The target is a STAS-like domain-containing protein from Shewanella, possibly a single domain of it.

Target sequence: METSLISLPREFHTLATRKSGASARNVLLNRLAHQESVILDFEESSVSPSFADELIGLVAKELGFDSFKKRVKLVNVSPSTKSILMHVIKKRVAE

Starting nanobody, numbered sequentially along the chain: QVQLVESGGGLVQPGRSLRLSCAASGYTISDDAVAWYRQAPGKQRELVASILSESYTRYADSVKGRFTISRDNGKNTVYLQMNSLKPEDTAVYYCNVFNIDYWGQGTQVTVSS

Computed backbone of the complex, before any changes:
């Protein structure tokens, strides 16, 4: 069973724009095409709602929440970032 | 119904130890990242320690070397061993799993002489 790690603040110049969120999403989806699971390490970094929606909301919508939970492990998420992430997941999964 | 219940807090003198427990019911925590957070009066809740696996743990700088997070999947429980406690560690401690969209009541830790 293979697992890949993406450290968001170390691998992306900014976590504050929709464009960067879309870039991170492409990396995540490419990893998921070749790995059973991926760890996204936030390192307690802040993210903008648009970054969170592109990277996390849209991927959760594409996979469905059950598959998303199994395949994407979100770690080291600050309480304020968790609120943003849960919001975008709930919005997109309900669509 | 899903519950995460924190326990093991108390009033202790500086330099002493406590072990906190986070027991899950209605939810299997074996494959999820579990984190301990704390909130001191008038402050925001902050991350203290997290565990995804025995080889993937993280600690806040202020607790490194003093606190150890561990997991017992057979008991569906996560622990926080807190050694060399300081007054600055005084807070309500919460455990949380990302996929659970609420906070428990927490367990109070008070470090005071």
């Amino acid at each position: 069973m293979e697992t890949s790690l993406i450290s968001l603040p170390r691998e992306f110049h900014t976590l504050a724009t929709r464009k960067s969120g879309a870039s991170a999403r492409n990396v995540l989806l490419n990893r998921l095409a070749h790995q059973e699971s991926v760890i996204l390490d936030f390192e307690e970094s802040s993210v903008s709602p648009s970054f969170a929606d592109e990277l996390i909301g849209l991927v959760a919508k594409e996979l469905g929440f059950d598959s998303f939970k199994k395949r994407v492990k979100l770690v080291n998420v600050s309480p304020s970032t968790k609120s943003i992430l849960m919001h975008v997941i709930k919005k997109r999964v309900a669509e | 119904q899903v519950q995460l219940v924190e326990s093991g807090g108390g009033l202790v003198q500086p330099g002493r130890s406590l072990r906190l427990s986070c027991a899950a019911s209605g939810y299997t925590i074996s494959d999820d990242a579990v984190a301990w957070y704390r909130q001191a009066p008038g402050k925001q809740r902050e991350l203290v320690a997290s565990i995804l696996s025995e080889s993937y743990t993280r600690y806040a700088d202020s607790v490194k070397g003093r606190f150890t997070i561990s997991r017992d999947n057979g008991k569906n429980t996560v622990y926080l061993q807190m050694n060399s406690l300081k007054p600055e560690d005084t807070a309500v401690y919460y455990c949380n799993v990302f996929n659970i969209d609420y906070w428990g009541q927490g367990t109070q830790v008070t470090v005071s002489s």

All structures and binding outcomes here are computed predictions, and none has been checked by experiment.

When D32G is introduced into the starting design, predicted binding is greatly weakened. The binder's D32, in CDR1, forms a salt bridge with the target's K73. Glycine removes the charge and makes the backbone more flexible, and either effect could explain why the candidate has no reliable docked position. The starting design remains the incumbent.

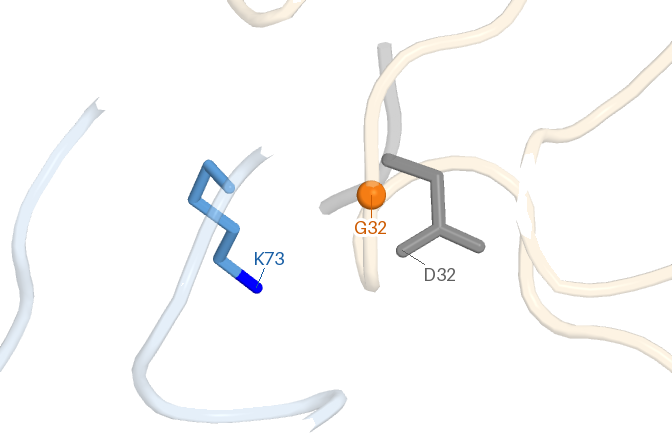
D32G beside the target's K73, with the old side chain in gray, the new one in orange and target residues in blue. The close-ups each come from a single predicted structure, whose polar contacts are dashed; only those that persist from model to model count as bonds in the text.

For D31I/L52V/F98Y, predicted affinity falls steeply. In the incumbent, the backbone of D31 hydrogen-bonds to the target's K73, and L52 in CDR2 rests on I39, K73 and V75. F98 in CDR3 lies against the target's L74, K82, L85, M86 and I89, a largely nonpolar site that may not suit a tyrosine hydroxyl. No dependable complex emerges, and the blame cannot be divided among the changes.

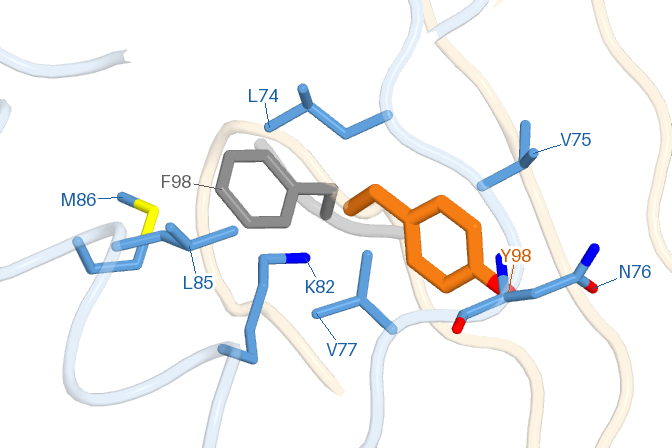
F98Y with target residues including L74, K82, L85 and M86.

The candidate D32G/F98L is predicted to reduce binding severely. It gives up the salt bridge to the target's K73, trades an aromatic ring for a smaller aliphatic group, and cannot be placed with confidence. Since D32G does as much alone, this says little about leucine at 98.

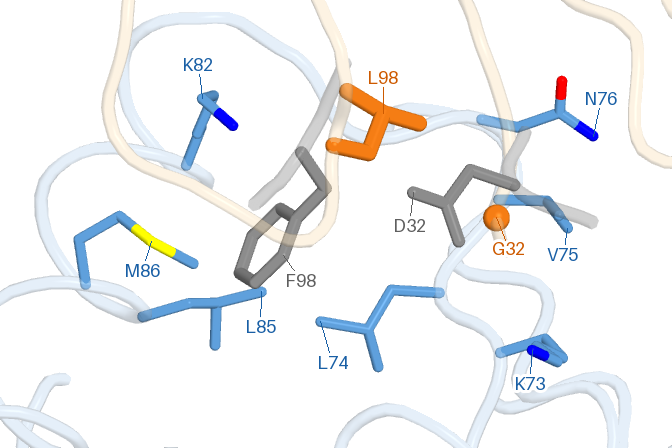
F98L and D32G with target residues including K73, L74, L85 and M86.

With S50E/N96W/N99Y in place, modelled binding is far weaker than for the incumbent. The binder's S50 hydrogen-bonds to the target's N76, N96 does the same with K82, and N99 leans on K69. Each replacement is larger, so crowding or lost hydrogen bonds are plausible causes, but there is no trustworthy structure to tell them apart.

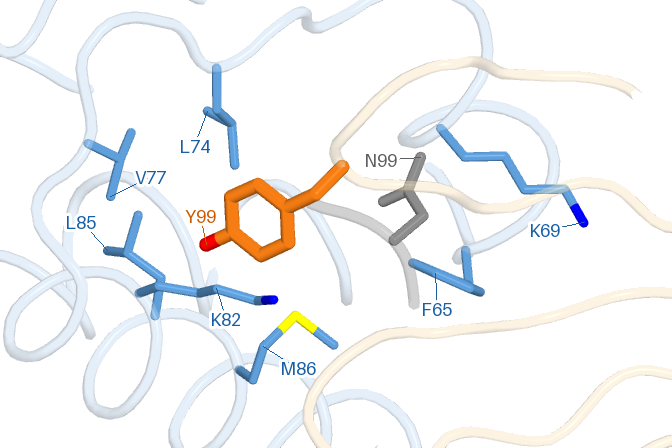
N99Y with target residues including F65, K69 and M86.

Introducing Y56N greatly weakens predicted binding. The binder's Y56, in CDR2, covers the target's strand residues L5, I39 and V75 and hydrogen-bonds to D41. Asparagine can still make hydrogen bonds but offers neither the reach nor the broad nonpolar face, which may be why the docking becomes uncertain.

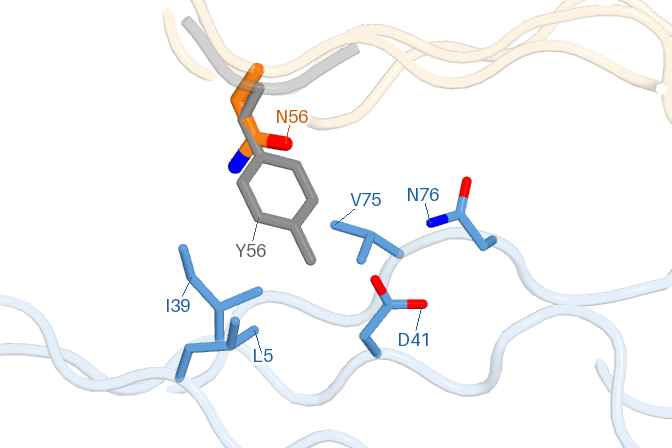
Y56N, overlaid on the earlier design's pose, with the target's L5, I39, D41 and V75.

For D101Y, predicted affinity rises. In CDR3, D101 touches the target's M86 and pairs with K90; tyrosine keeps the former contact and forfeits the salt bridge. Elsewhere, the binder's Y37 gains a hydrogen bond to E44, F98 reaches V77 and W103 meets P79. The D32 salt bridge to K73 lapses, as do the contacts of R45 with P79 and L47 with N76. The benefit may lie in this resettling rather than in the tyrosine's own contacts. The candidate becomes the incumbent.

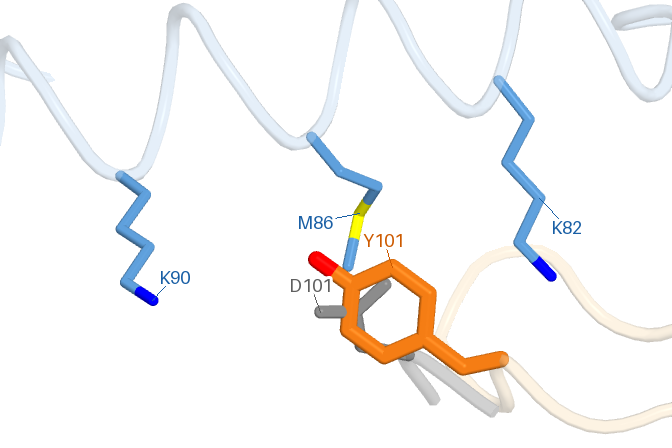
D101Y with the target's K82, M86 and K90.

The prediction for L52Y/Y56W/F98Y is a severe reduction in binding. All the changes add bulk where the binder already fits against the target: L52 and Y56 around I39, and F98 among L74, V77 and the helix bearing L85. Overfilling is a reasonable guess, though no credible arrangement is found and no change is isolated.

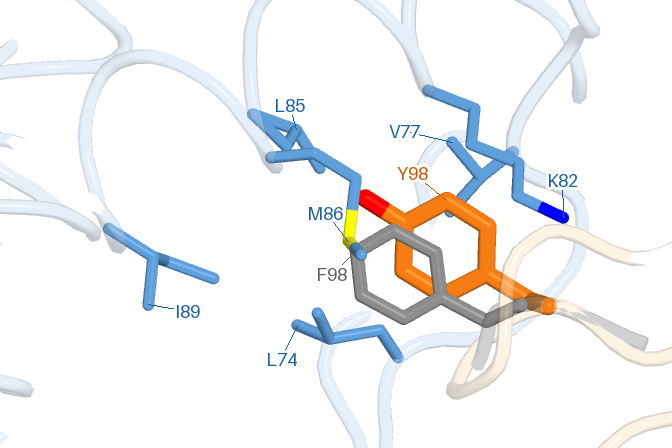
F98Y, overlaid on the earlier design's pose, with the target's L74, V77, K82, L85, M86 and I89.

With Y56F in place, computed binding is far weaker than for the incumbent. Phenylalanine keeps the ring that lies on the target's L5 and I39 but lacks the hydroxyl that bonds to D41. The complex is no longer confidently modelled, which suggests that this particular design depends on that bond.

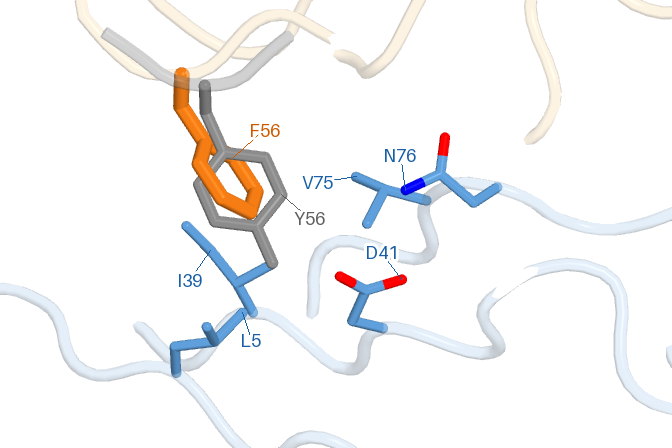
Y56F with the target's L5, I39, D41 and V75.

When L52I is introduced, predicted binding is greatly weakened, and no convincing docking remains. Isoleucine matches leucine in size and nonpolar character but branches closer to the backbone. The binder's fit against the target's I39, K73 and V75 therefore seems sensitive to shape.

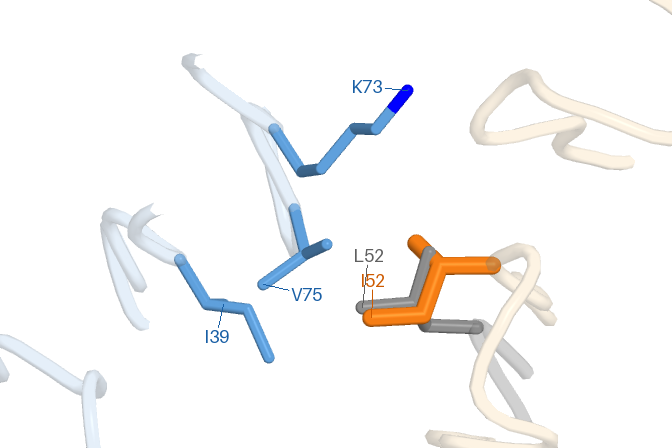
L52I with the target's I39, K73 and V75.

For Y56T, expected affinity drops sharply, again without a reliable complex. Threonine has a hydroxyl, but on a side chain probably too short to reach the target's D41 or cover L5 and I39 as the binder's tyrosine does.

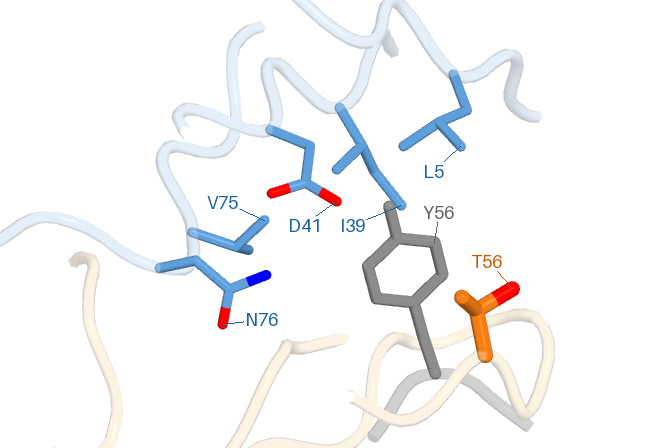
Y56T with the target's L5, I39, D41 and V75.

The change F98P is predicted to reduce binding. Proline still touches the target's L74 and V77, but loses K82, L85, M86 and I89, along with the backbone hydrogen bond to K82. The binder's Y56 gains V75, while R58 leaves N76. A small, rigid ring apparently cannot stretch from the target's strand to its helix as phenylalanine does.

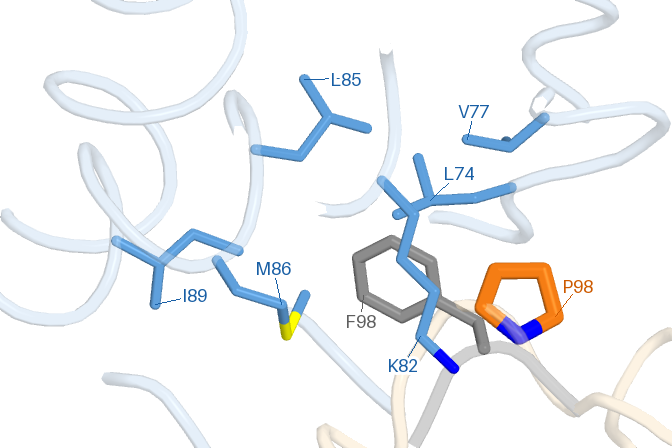
F98P with the target's L74, V77, K82, L85, M86 and I89.

With Y56F/N99W/I100V in place, predicted binding is stronger than for the incumbent. Where the binder's N99 only grazes the target's K69 and K82, W99 spreads across F65, F68, K69, M86 and I89, a mostly nonpolar helical surface well suited to an indole ring. V100 preserves the backbone hydrogen bond to K82. F56 loses the hydrogen bond to D41 but stays against L5, I39 and D41 and adds V75.

Because Y56F alone is strongly unfavorable in the same background, its companions evidently compensate. The tryptophan is the likelier source, although it is not tested separately. All three changes pass into the new incumbent.

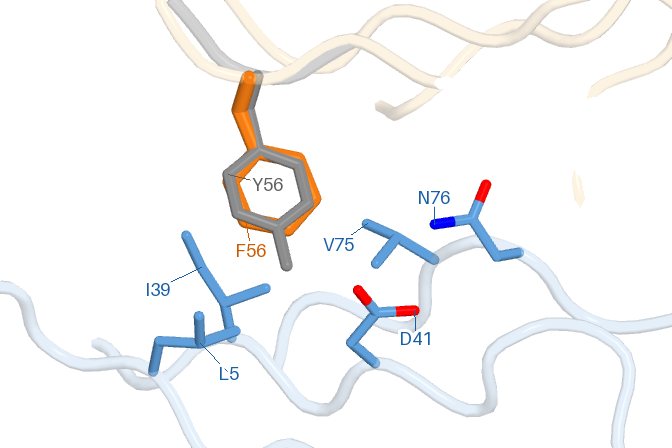
Y56F with the target's L5, I39, D41 and V75.

Introducing D32H weakens predicted binding. The binder's D32 now only brushes the target's K73, and histidine makes an equally faint contact with K69. Such marginal contacts hardly explain the loss, though a negative charge near these lysines may help even without a steady salt bridge.

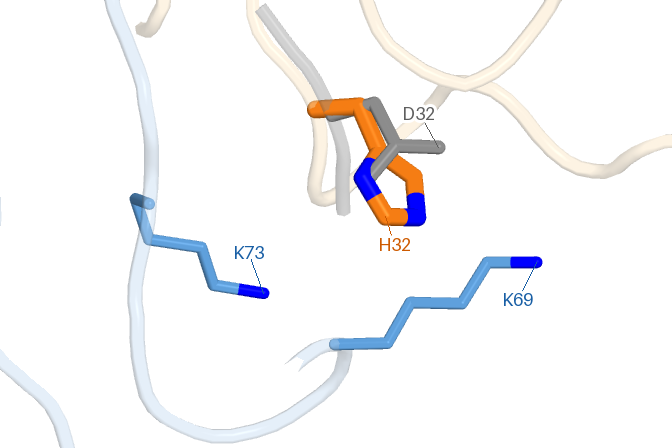
D32H with the target's K69 and K73.

For A33P, computed affinity goes down. The binder's A33, in CDR1, sits against the target's V75, and proline keeps that contact while adding K73. R58 gains a salt bridge to D41, but F98 loses V77. Proline's constraint on the backbone may cost more than the added contacts return.

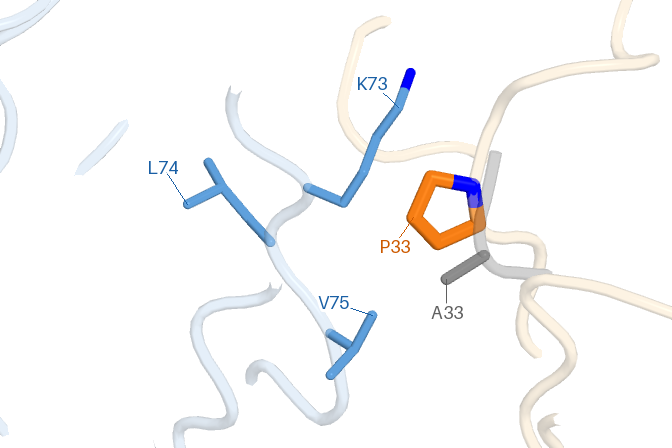
A33P with the target's K73, L74 and V75.

The change Y101E is predicted to enhance binding. In this incumbent, the binder's Y101 merely skims the target's K82 and M86. Glutamate settles against M86 and restores the salt bridge to K90, while Y27 in CDR1 gains a contact with K69. Since tyrosine earlier outperforms aspartate, charge alone is not the explanation; glutamate's longer reach, or the altered neighbors in CDR3, may matter. E101 is carried forward.

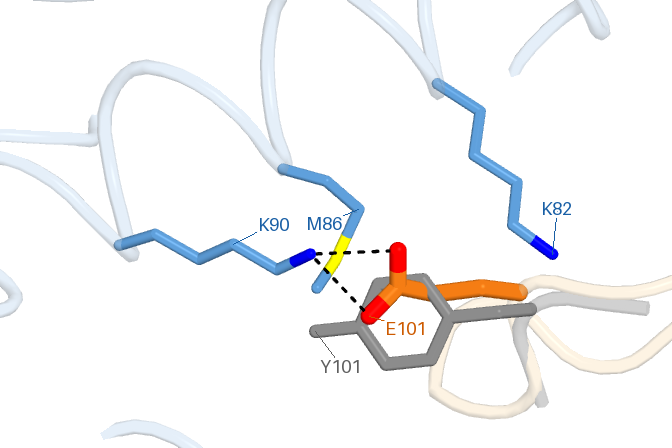
Y101E with the target's K82, M86 and K90.

With A33P in place on this new background, modelled binding is weaker than for the incumbent. Proline touches only the target's V75, as alanine does, while the binder's Y27 loses K69 and F56 loses D41. In both backgrounds contacts slip elsewhere, consistent with proline disturbing how the binder sits.

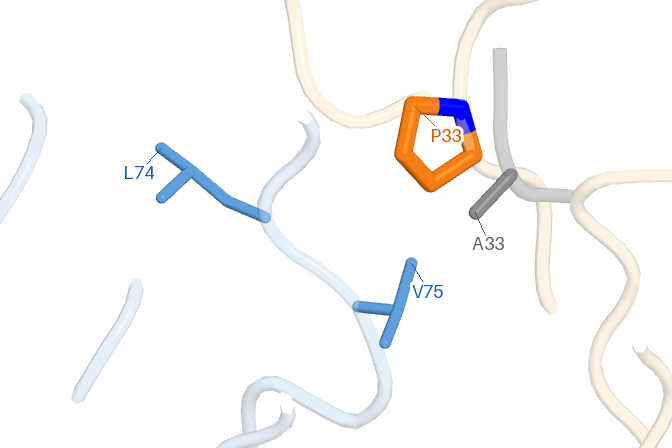
A33P with the target's L74 and V75.

When Y27W/V97Q is introduced, predicted binding improves. W27 gives up the tyrosine's contact with the target's K69 and finds no lasting partner, while Q97 in CDR3 keeps the valine's backbone hydrogen bond to K82. The binder's D32 regains its salt bridge with K73, but the hydrogen bonds from D31 to K73 and from N96 to K82 disappear, as does the contact of E101 with M86. The new side chains do not directly explain the gain, which may come from loop positioning. Both are retained.

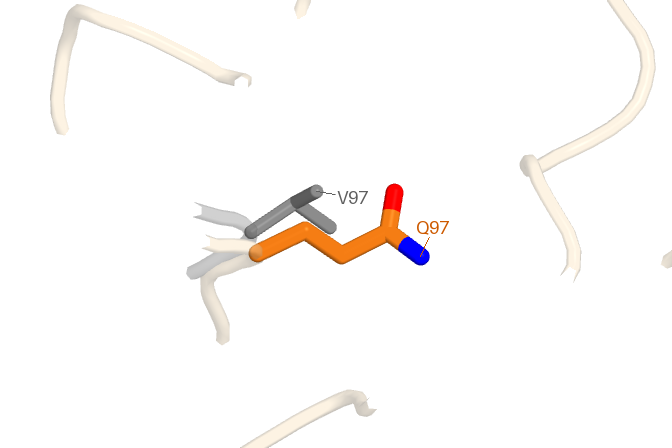
V97Q, with no target residue near enough to be drawn.

This last incumbent is the best design overall. It differs from the start by Y27W/Y56F/V97Q/N99W/I100V/D101E, has a confidently modelled interface and is predicted to bind far better.

Final sequence: QVQLVESGGGLVQPGRSLRLSCAASGWTISDDAVAWYRQAPGKQRELVASILSESFTRYADSVKGRFTISRDNGKNTVYLQMNSLKPEDTAVYYCNQFWVEYWGQGTQVTVSS

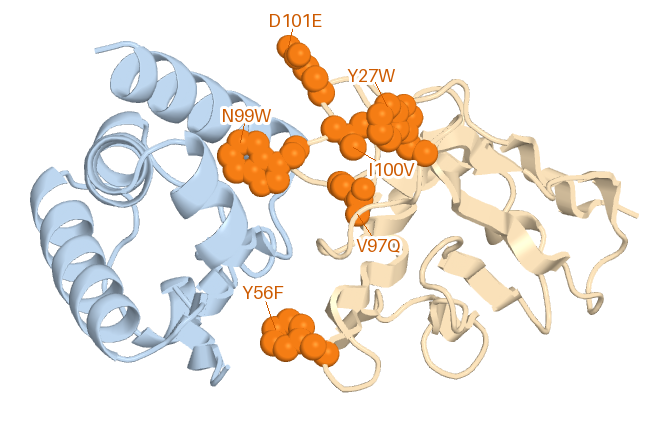
The final complex, with the target in pale blue, the binder in pale orange and side chains that differ from the start as orange spheres.

The predictions favor a binder with an aromatic core in CDR3: F98 against the target's L74, V77, K82, L85, M86 and I89, and W99 across F65, F68, K69, M86 and I89. Around it, the backbone at binder positions 97, 98 and 100 hydrogen-bonds to K82. Acidic side chains flank this core, with D32 pairing with the target's K73 and E101 with K90.

On the target's strands, the models favor leucine at binder position 52 against I39, alanine at 33 against V75, and an aromatic ring at 56 over L5 and I39. Phenylalanine serves there only in the company of W99 and V100. The target's loops are met by the binder's S50 and R58 at N76 and by Y37 at E44 and V77, while Y37 and W103 rest on P79.

The predictions disfavor glycine or histidine at 32, proline at 33 or 98, isoleucine at 52 and short polar side chains at 56. Tyrosine at 98 and the larger residues tried at 50, 52 and 96 appear only in unfavorable combinations, so they warrant caution but remain untested on their own.